Single edits to a nanobody directed at BolA

A tyrosine on a helix, the only one in the site, marked the surface of cell division protein BolA from Gammaproteobacteria against which a nanobody was modelled. Every structure and every effect on binding described here was computed, and none was measured.

Target sequence: MSPEDLQTLLEEKLAHCQVSVDGDGYKYEITVVTDEFEGLNPVKRQQYVYAALNEKITDGSVHAVTIKTYTQAQWAQQQS

Starting nanobody: QVQLVESGGGLVQAGGSLRLSCAASGFELIILGGGWYRQAPGKQRELVAAINLDGETKYADFVKGRFTISRGNAKNTVYLQMNSLSVEDTAVYYCATLAYPKEEGYSRLYWGQGTQVTVSS

A model of the two together, with the target as the first chain:
Amino acid sequence: MSPEDLQTLLEEKLAHCQVSVDGDGYKYEITVVTDEFEGLNPVKRQQYVYAALNEKITDGSVHAVTIKTYTQAQWAQQQS
Amino acid sequence: QVQLVESGGGLVQAGGSLRLSCAASGFELIILGGGWYRQAPGKQRELVAAINLDGETKYADFVKGRFTISRGNAKNTVYLQMNSLSVEDTAVYYCATLAYPKEEGYSRLYWGQGTQVTVSS
């Protein structure tokens, strides 16, 4: 599946999240930015995104994935 | 630098049992979830069983209570106990884990190389 298709799917499943998906159709890098991560430890943030991906991993559409999670403040620091 | 080591496959008679292991190694590693998948010749890869960090499990309908997924005491190992095996269970079994090395600050999905399970009648 294309990175654009995966991004659209995640945007539908992850309400109030800014989602960016880079990839080549085989490997995907997923970045999720939301203040809904406030109060969640890093592991819980990862689980939140993973729950939205599980079906596509199961059906074989997604083979290799990296999941990065940020709050809005953390994302702003990455851009400076 | 996460490495998955699969073991436990092989040849077994119908009605027999096998226990598959998937050990993840890495520095200060947390396993967020793990699963076993299988692929028979000419078929698509399919979920067999999955387990998350909280210990919640999911099984494919064809498992019908015959297989049990679990986590080892070290928590970096995922097991699949397979009982009452039939010829239809013959496939390559793959371990997949979502692993979070603390030093990296993000997770990645890793796959094992696969282990052959062959059930003879």
């Amino acid at each position: 599946m294309s990175p654009e298709d995966l991004q659209t799917l995640l945007e539908e499943k992850l309400a109030h999240c800014q989602v960016s998906v880079d990839g080549d159709g085989y490997k995907y890098e997923i970045t999720v930015v939301t203040d809904e991560f406030e109060g969640l430890n890093p592991v819980k943030r990862q689980q939140y995104v993973y729950a939205a991906l599980n079906e596509k991993i199961t059906d074989g559409s997604v083979h290799a994935v990296t999941i990065k999670t940020y709050t809005q403040a953390q994302w702003a620091q990455q851009q400076s | 630098q996460v490495q998955l080591v699969e073991s436990g496959g092989g040849l077994v008679q119908a009605g027999g049992s096998l226990r598959l292991s998937c050990a993840a190694s890495g520095f200060e590693l947390i396993i967020l979830g793990g699963g076993w998948y299988r692929q028979a010749p000419g078929k698509q890869r399919e979920l067999v069983a999955a387990i998350n960090l909280d210990g919640e499990t999911k099984y494919a309908d064809f498992v019908k209570g015959r297989f049990t997924i679990s986590r080892g005491n070290a928590k970096n190992t995922v097991y699949l106990q397979m009982n009452s095996l039939s010829v239809e269970d013959t496939a390559v079994y793959y371990c997949a884990t979502l692993a979070y090395p603390k030093e990296e600050g993000y997770s990645r999905l890793y796959w094992g190389q696969g282990t052959q399970v062959t059930v003879s009648s």

Residues were numbered sequentially along each chain, without an antibody numbering scheme. In the starting model, the binder's CDR3 paired with the target strand running from Ala64 to Lys68. Side chains from all three CDRs met the helical surface bearing target Pro42, Val43, Gln46, Gln47 and Tyr50, while the framework reached target Thr58 and His63. Each design made a single edit to the parent, meaning the best design up to that point, and was compared with it.

The first edit, p.Leu109Val, shortened a CDR3 residue that lay against target Ile57 and Val65 and shared a backbone hydrogen bond with Val65. Computed binding went down. No reliable arrangement of the complex emerged, so the cause was uncertain, although valine may have had too little reach.

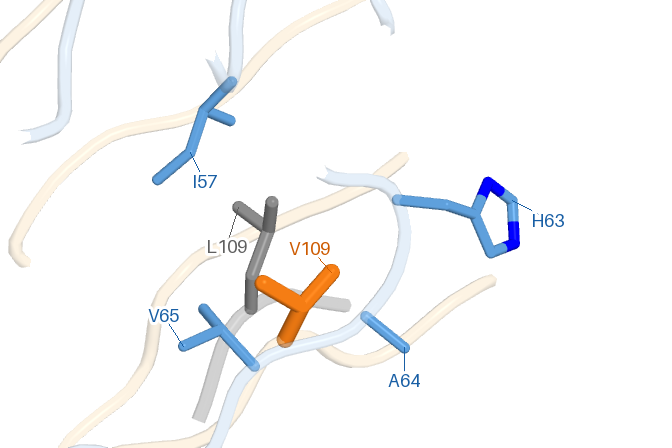
The p.Leu109Val edit, with the old side chain in gray, the new one in orange, and target Ile57, His63, Ala64 and Val65 in blue. Only one of the repeated predictions is pictured each time, with dashes for its possible hydrogen bonds; the text follows the consensus of the predictions, so the two can differ.

With p.Leu109Phe, an aromatic ring replaced the same leucine beside target Ile57 and Val65. This design was less likely to bind, by the model, and could not be placed with confidence. Taken with the valine result, it suggested that leucine's shape mattered beyond its hydrophobicity.

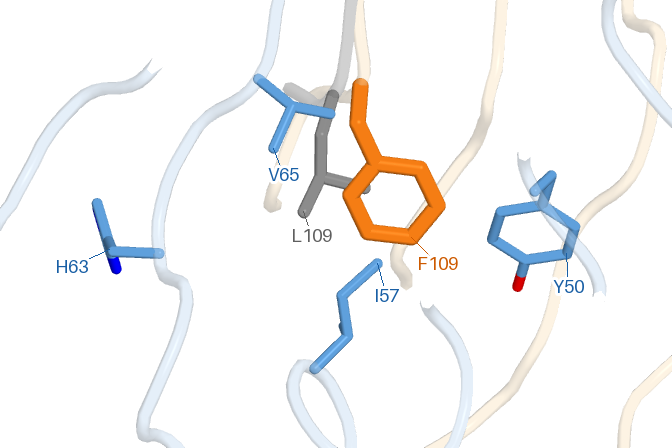
The p.Leu109Phe edit beside target Tyr50, Ile57, His63 and Val65.

In CDR1, p.Ile30Val trimmed one carbon from a side chain resting on target Val43. The modelled interaction got stronger, and this design became the parent. Val30 kept the contact, while binder Lys58 gained a hydrogen bond to target Thr58 and binder Leu109 met target His63. Binder Leu32 and Ser107 lost their packing against target Val43 and Gln46, respectively. The smaller residue may have let the nanobody settle differently across the site.

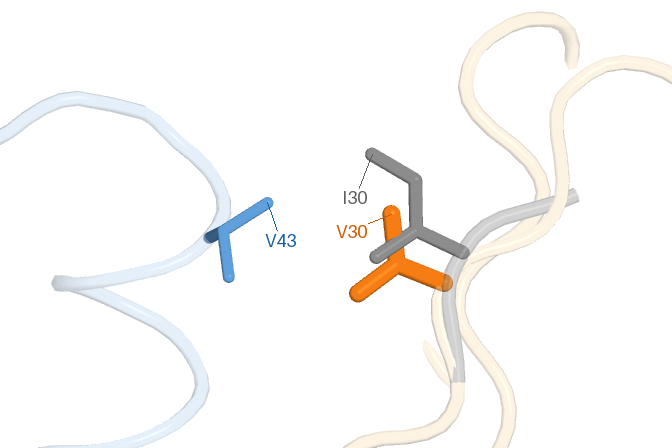
The p.Ile30Val edit next to target Val43.

Arg108 in CDR3 formed a hydrogen bond with target Thr66, and p.Arg108Leu made its side chain nonpolar. Computed binding fell sharply. The model gave no dependable bound structure; a branched hydrocarbon was possibly a poor partner for the threonine hydroxyl.

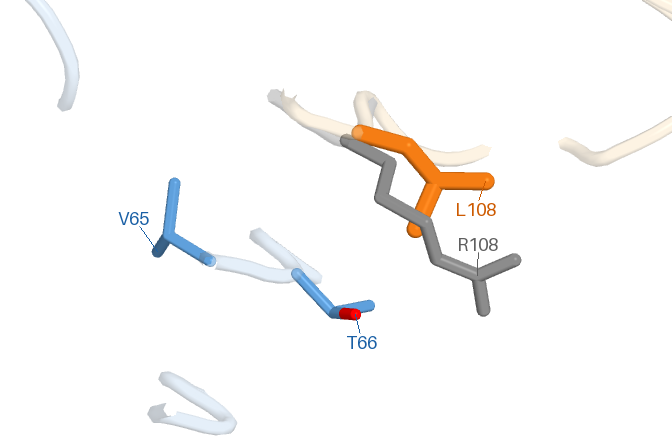
The p.Arg108Leu edit with target Val65 and Thr66.

The edit p.Arg108Met exchanged that same partner of target Thr66 for a flexible, unbranched and uncharged residue. The design was predicted to bind more weakly. Met108 only grazed target Val65 and Thr66, and the bond from binder Lys58 to target Thr58 disappeared. Flexibility apparently could not substitute for arginine's polar tip.

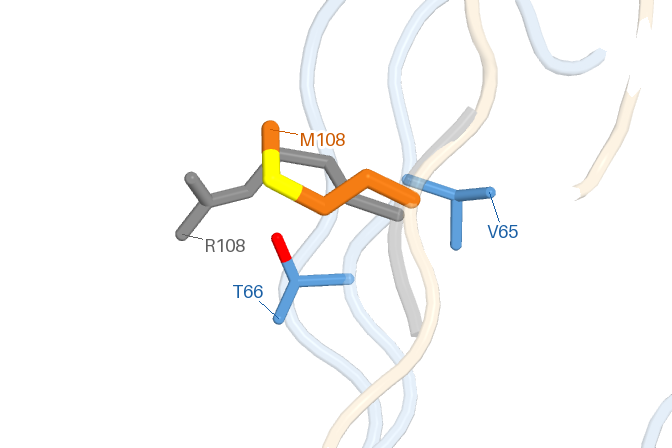
Target Val65 and Thr66 alongside the p.Arg108Met edit.

Next, p.Ser107Thr added a methyl group to a CDR3 serine that was hydrogen-bonded to target Gln46 and paired, backbone to backbone, with target Ile67. By the model, binding became much less likely. No trustworthy complex was obtained, but a branch so near the main chain could have crowded the paired strands.

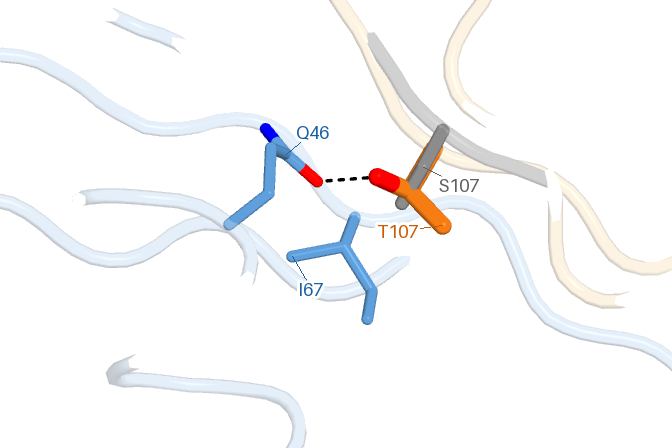
The p.Ser107Thr edit near target Gln46 and Ile67.

In p.Arg108His, a shorter polar ring took the place of the arginine bonded to target Thr66. The modelled interaction weakened. His108 both hydrogen-bonded to Thr66 and lay against it, yet binder Lys58 lost its bond to target Thr58. A hydrogen bond at position 108 therefore seemed insufficient, and arginine's length or charge may also have counted.

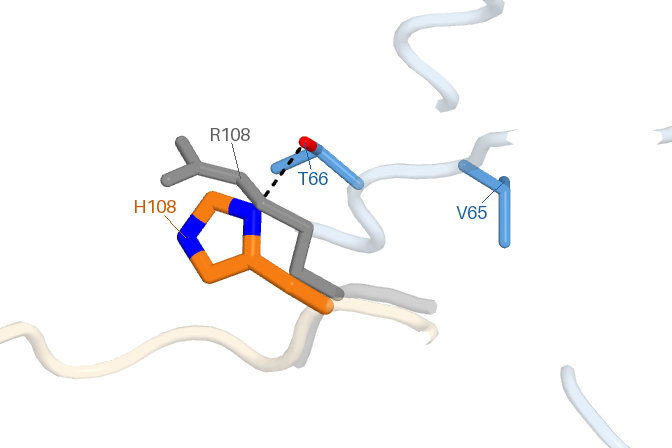
The p.Arg108His edit beside target Val65 and Thr66.

Tyr100 in CDR3 covered target Pro42, Val43 and Gln46 before p.Tyr100Thr replaced its ring with a small polar side chain. Predicted binding was far weaker, and the nanobody's position became uncertain. The broad ring had probably supplied a surface against the helix that threonine could not match.

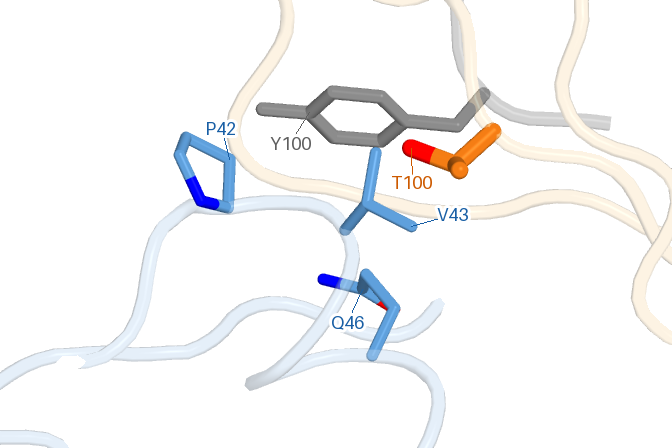
The p.Tyr100Thr edit with target Pro42, Val43 and Gln46.

The CDR2 edit p.Asp54Thr removed a negative charge from a residue that only brushed target Gln47. Computed binding was essentially unchanged, and the parent was kept. Thr54 made no lasting target contact, and binder Leu109 no longer rested on target His63. Position 54 appeared to contribute little.

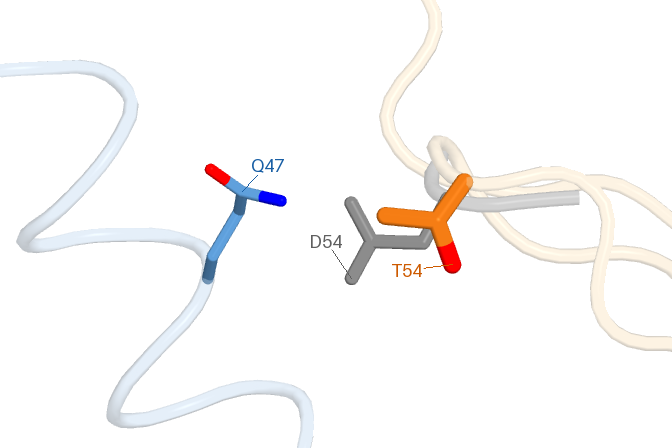
The p.Asp54Thr edit near target Gln47.

Back in CDR3, p.Tyr106Phe took the hydroxyl off a ring lying against target Thr66 and Lys68. The model rated this design less likely to bind. Phe106 retained both contacts, so local packing did not explain the result. The bond from binder Lys58 to target Thr58 was lost, perhaps reflecting a shift in how the nanobody sat.

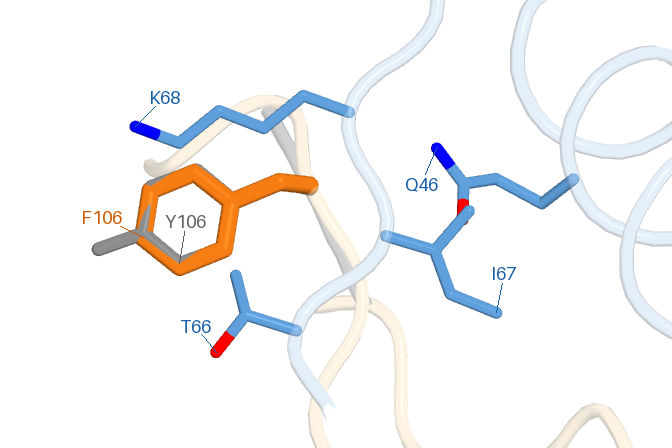
The p.Tyr106Phe edit with target Gln46, Thr66, Ile67 and Lys68.

The edit p.Tyr106Thr instead removed the ring from target Thr66 and Lys68 while still offering a hydroxyl. The modelled interaction got much weaker. Thr106 touched only Lys68, and binder Lys58 again lost its bond to target Thr58. New packing of binder Ser107 against target Gln46, and of binder Arg108 against target Thr66, did not compensate. The larger loss than with phenylalanine suggested that the ring was needed to span the strand's side chains.

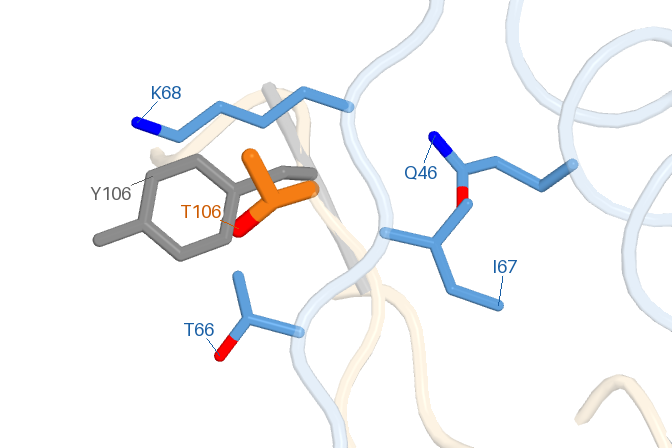
Target Gln46, Thr66, Ile67 and Lys68 around the p.Tyr106Thr edit.

Leu53 in CDR2 leaned on target Gln47, and p.Leu53Phe enlarged it. Predicted binding stayed about level, so the edit was not carried forward. Phe53 reached target Tyr50 as well as Gln47. There seemed to be room for a ring here, but the added contact brought no evident benefit.

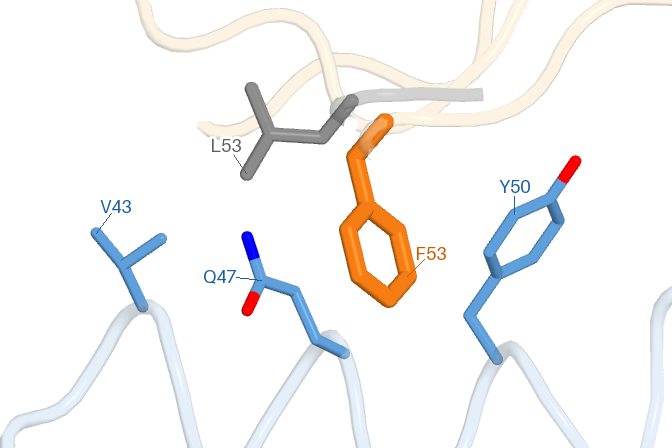
The p.Leu53Phe edit beside target Val43, Gln47 and Tyr50.

With p.Ser107Phe, a bulky ring replaced the serine that hydrogen-bonded to target Gln46 and the backbone of target Ile67. Computed binding dropped steeply, and no convincing placement was found. Like the threonine result, this was consistent with a tight space suited to a small, unbranched polar residue.

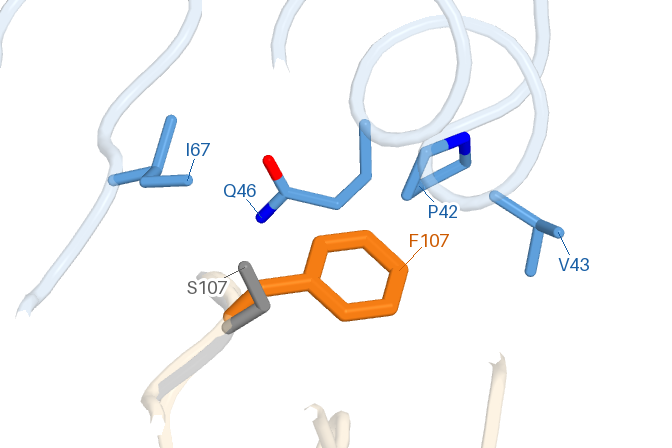
The p.Ser107Phe edit with target Pro42, Val43, Gln46 and Ile67.

The edit p.Arg108Glu reversed the charge of the residue bonded to target Thr66. The design was expected to bind more weakly. Glu108 lay against Thr66 without a hydrogen bond, and the link from binder Lys58 to target Thr58 was absent. Because glutamate cost less than neutral leucine had, charge alone seemed unlikely to explain the preference for arginine.

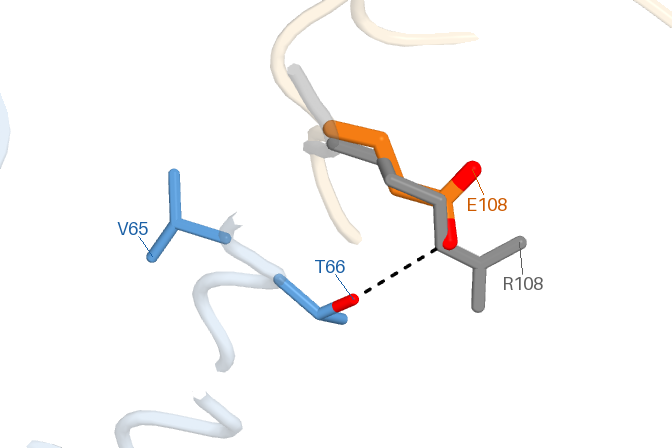
The p.Arg108Glu edit next to target Val65 and Thr66.

In CDR1, p.Gly33Met put a long side chain on a glycine that had made only glancing contact with target Tyr50. The design was predicted to bind far more tightly and became the parent, with Val30 retained. Met33 lay against the tyrosine, and binder Lys58 added packing to its hydrogen bond with target Thr58. Methionine's flexible, sulfur-containing chain suits aromatic rings, and it probably filled space that glycine had left empty.

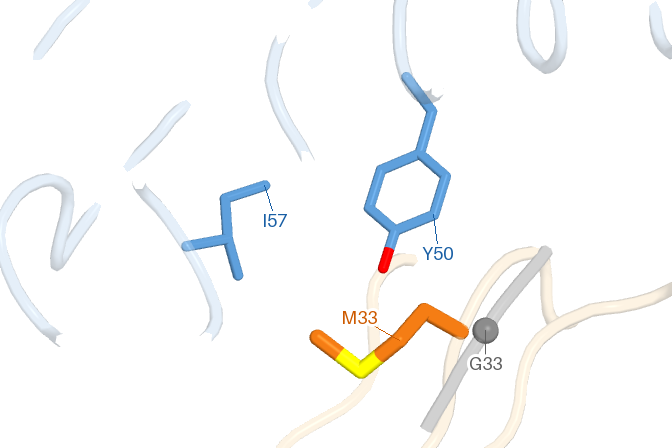
The p.Gly33Met edit with target Tyr50 and Ile57.

In this parent, binder Leu109 rested on target His63 and kept its backbone bond to target Val65; p.Leu109Trp introduced a much larger side chain. Computed binding went down markedly. Trp109 nevertheless preserved the backbone bond, touched target Ile57, His63 and Ala64, and hydrogen-bonded to the His63 backbone. Binder Ser107 also gained a backbone hydrogen bond to target Gln46. These contacts did not account for the loss, although accommodating the indole may have strained a position better shaped for leucine.

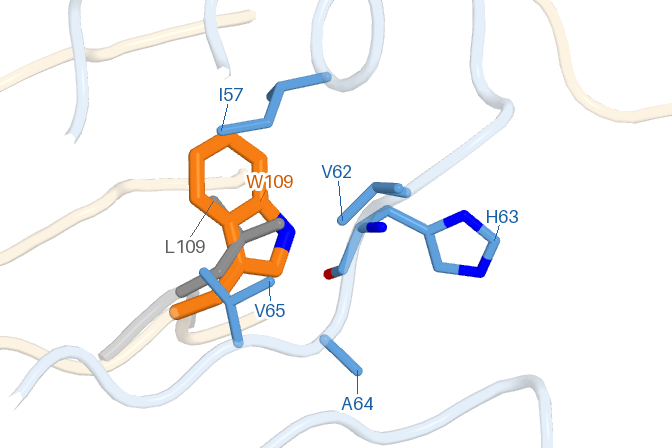
The p.Leu109Trp edit among target Ile57, Val62, His63, Ala64 and Val65.

The edit p.Glu104Leu swapped an acidic CDR3 residue, which had no persistent target contact, for a hydrophobic one. By the model, binding was about as likely as before, and the parent was retained. Leu104 also stayed clear of the target, which probably explained the lack of effect.

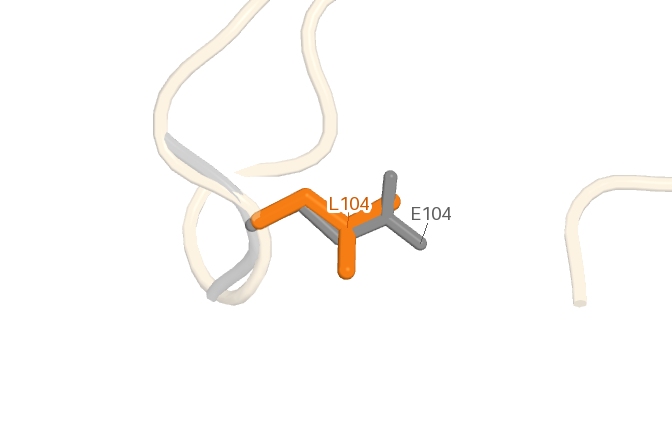
The p.Glu104Leu edit, with no target residue near enough to be drawn.

The best design overall carried p.Ile30Val and p.Gly33Met. It was predicted to bind far more tightly than the starting nanobody, and its interface was modelled with confidence.

Final nanobody: QVQLVESGGGLVQAGGSLRLSCAASGFELVILMGGWYRQAPGKQRELVAAINLDGETKYADFVKGRFTISRGNAKNTVYLQMNSLSVEDTAVYYCATLAYPKEEGYSRLYWGQGTQVTVSS

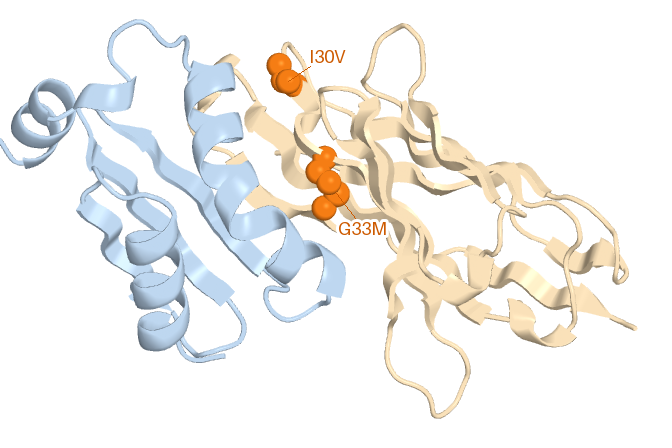
The whole final complex, with the target in pale blue, the binder in pale orange, and the side chains changed by p.Ile30Val and p.Gly33Met as orange spheres.

Taken together, the predictions favored a binder whose CDR3 paired with the BolA strand, through backbone bonds from Ser107 to target Ile67 and from Leu109 to target Val65. Along that stretch of the binder, they preferred tyrosine at 106 across target Thr66 and Lys68, a small serine at 107 bonded to target Gln46, arginine at 108 reaching target Thr66, and a medium-sized leucine at 109. Against the helix, they favored the broad ring of binder Tyr100, a compact valine at 30 beside target Val43 and, for the largest gain, methionine at 33 on target Tyr50. Binder Lys58 and nearby framework residues held target Thr58 in the model, although they were never edited.

The changes to avoid, by these predictions, were removing the rings at binder positions 100 and 106, dropping the hydroxyl at 106, enlarging Ser107, replacing Arg108, and making Leu109 smaller or aromatic. Binder positions 53, 54 and 104 tolerated the edits tried without benefit. Extra contacts alone did not ensure better computed binding, and added bulk helped only where a glycine had faced the target's tyrosine.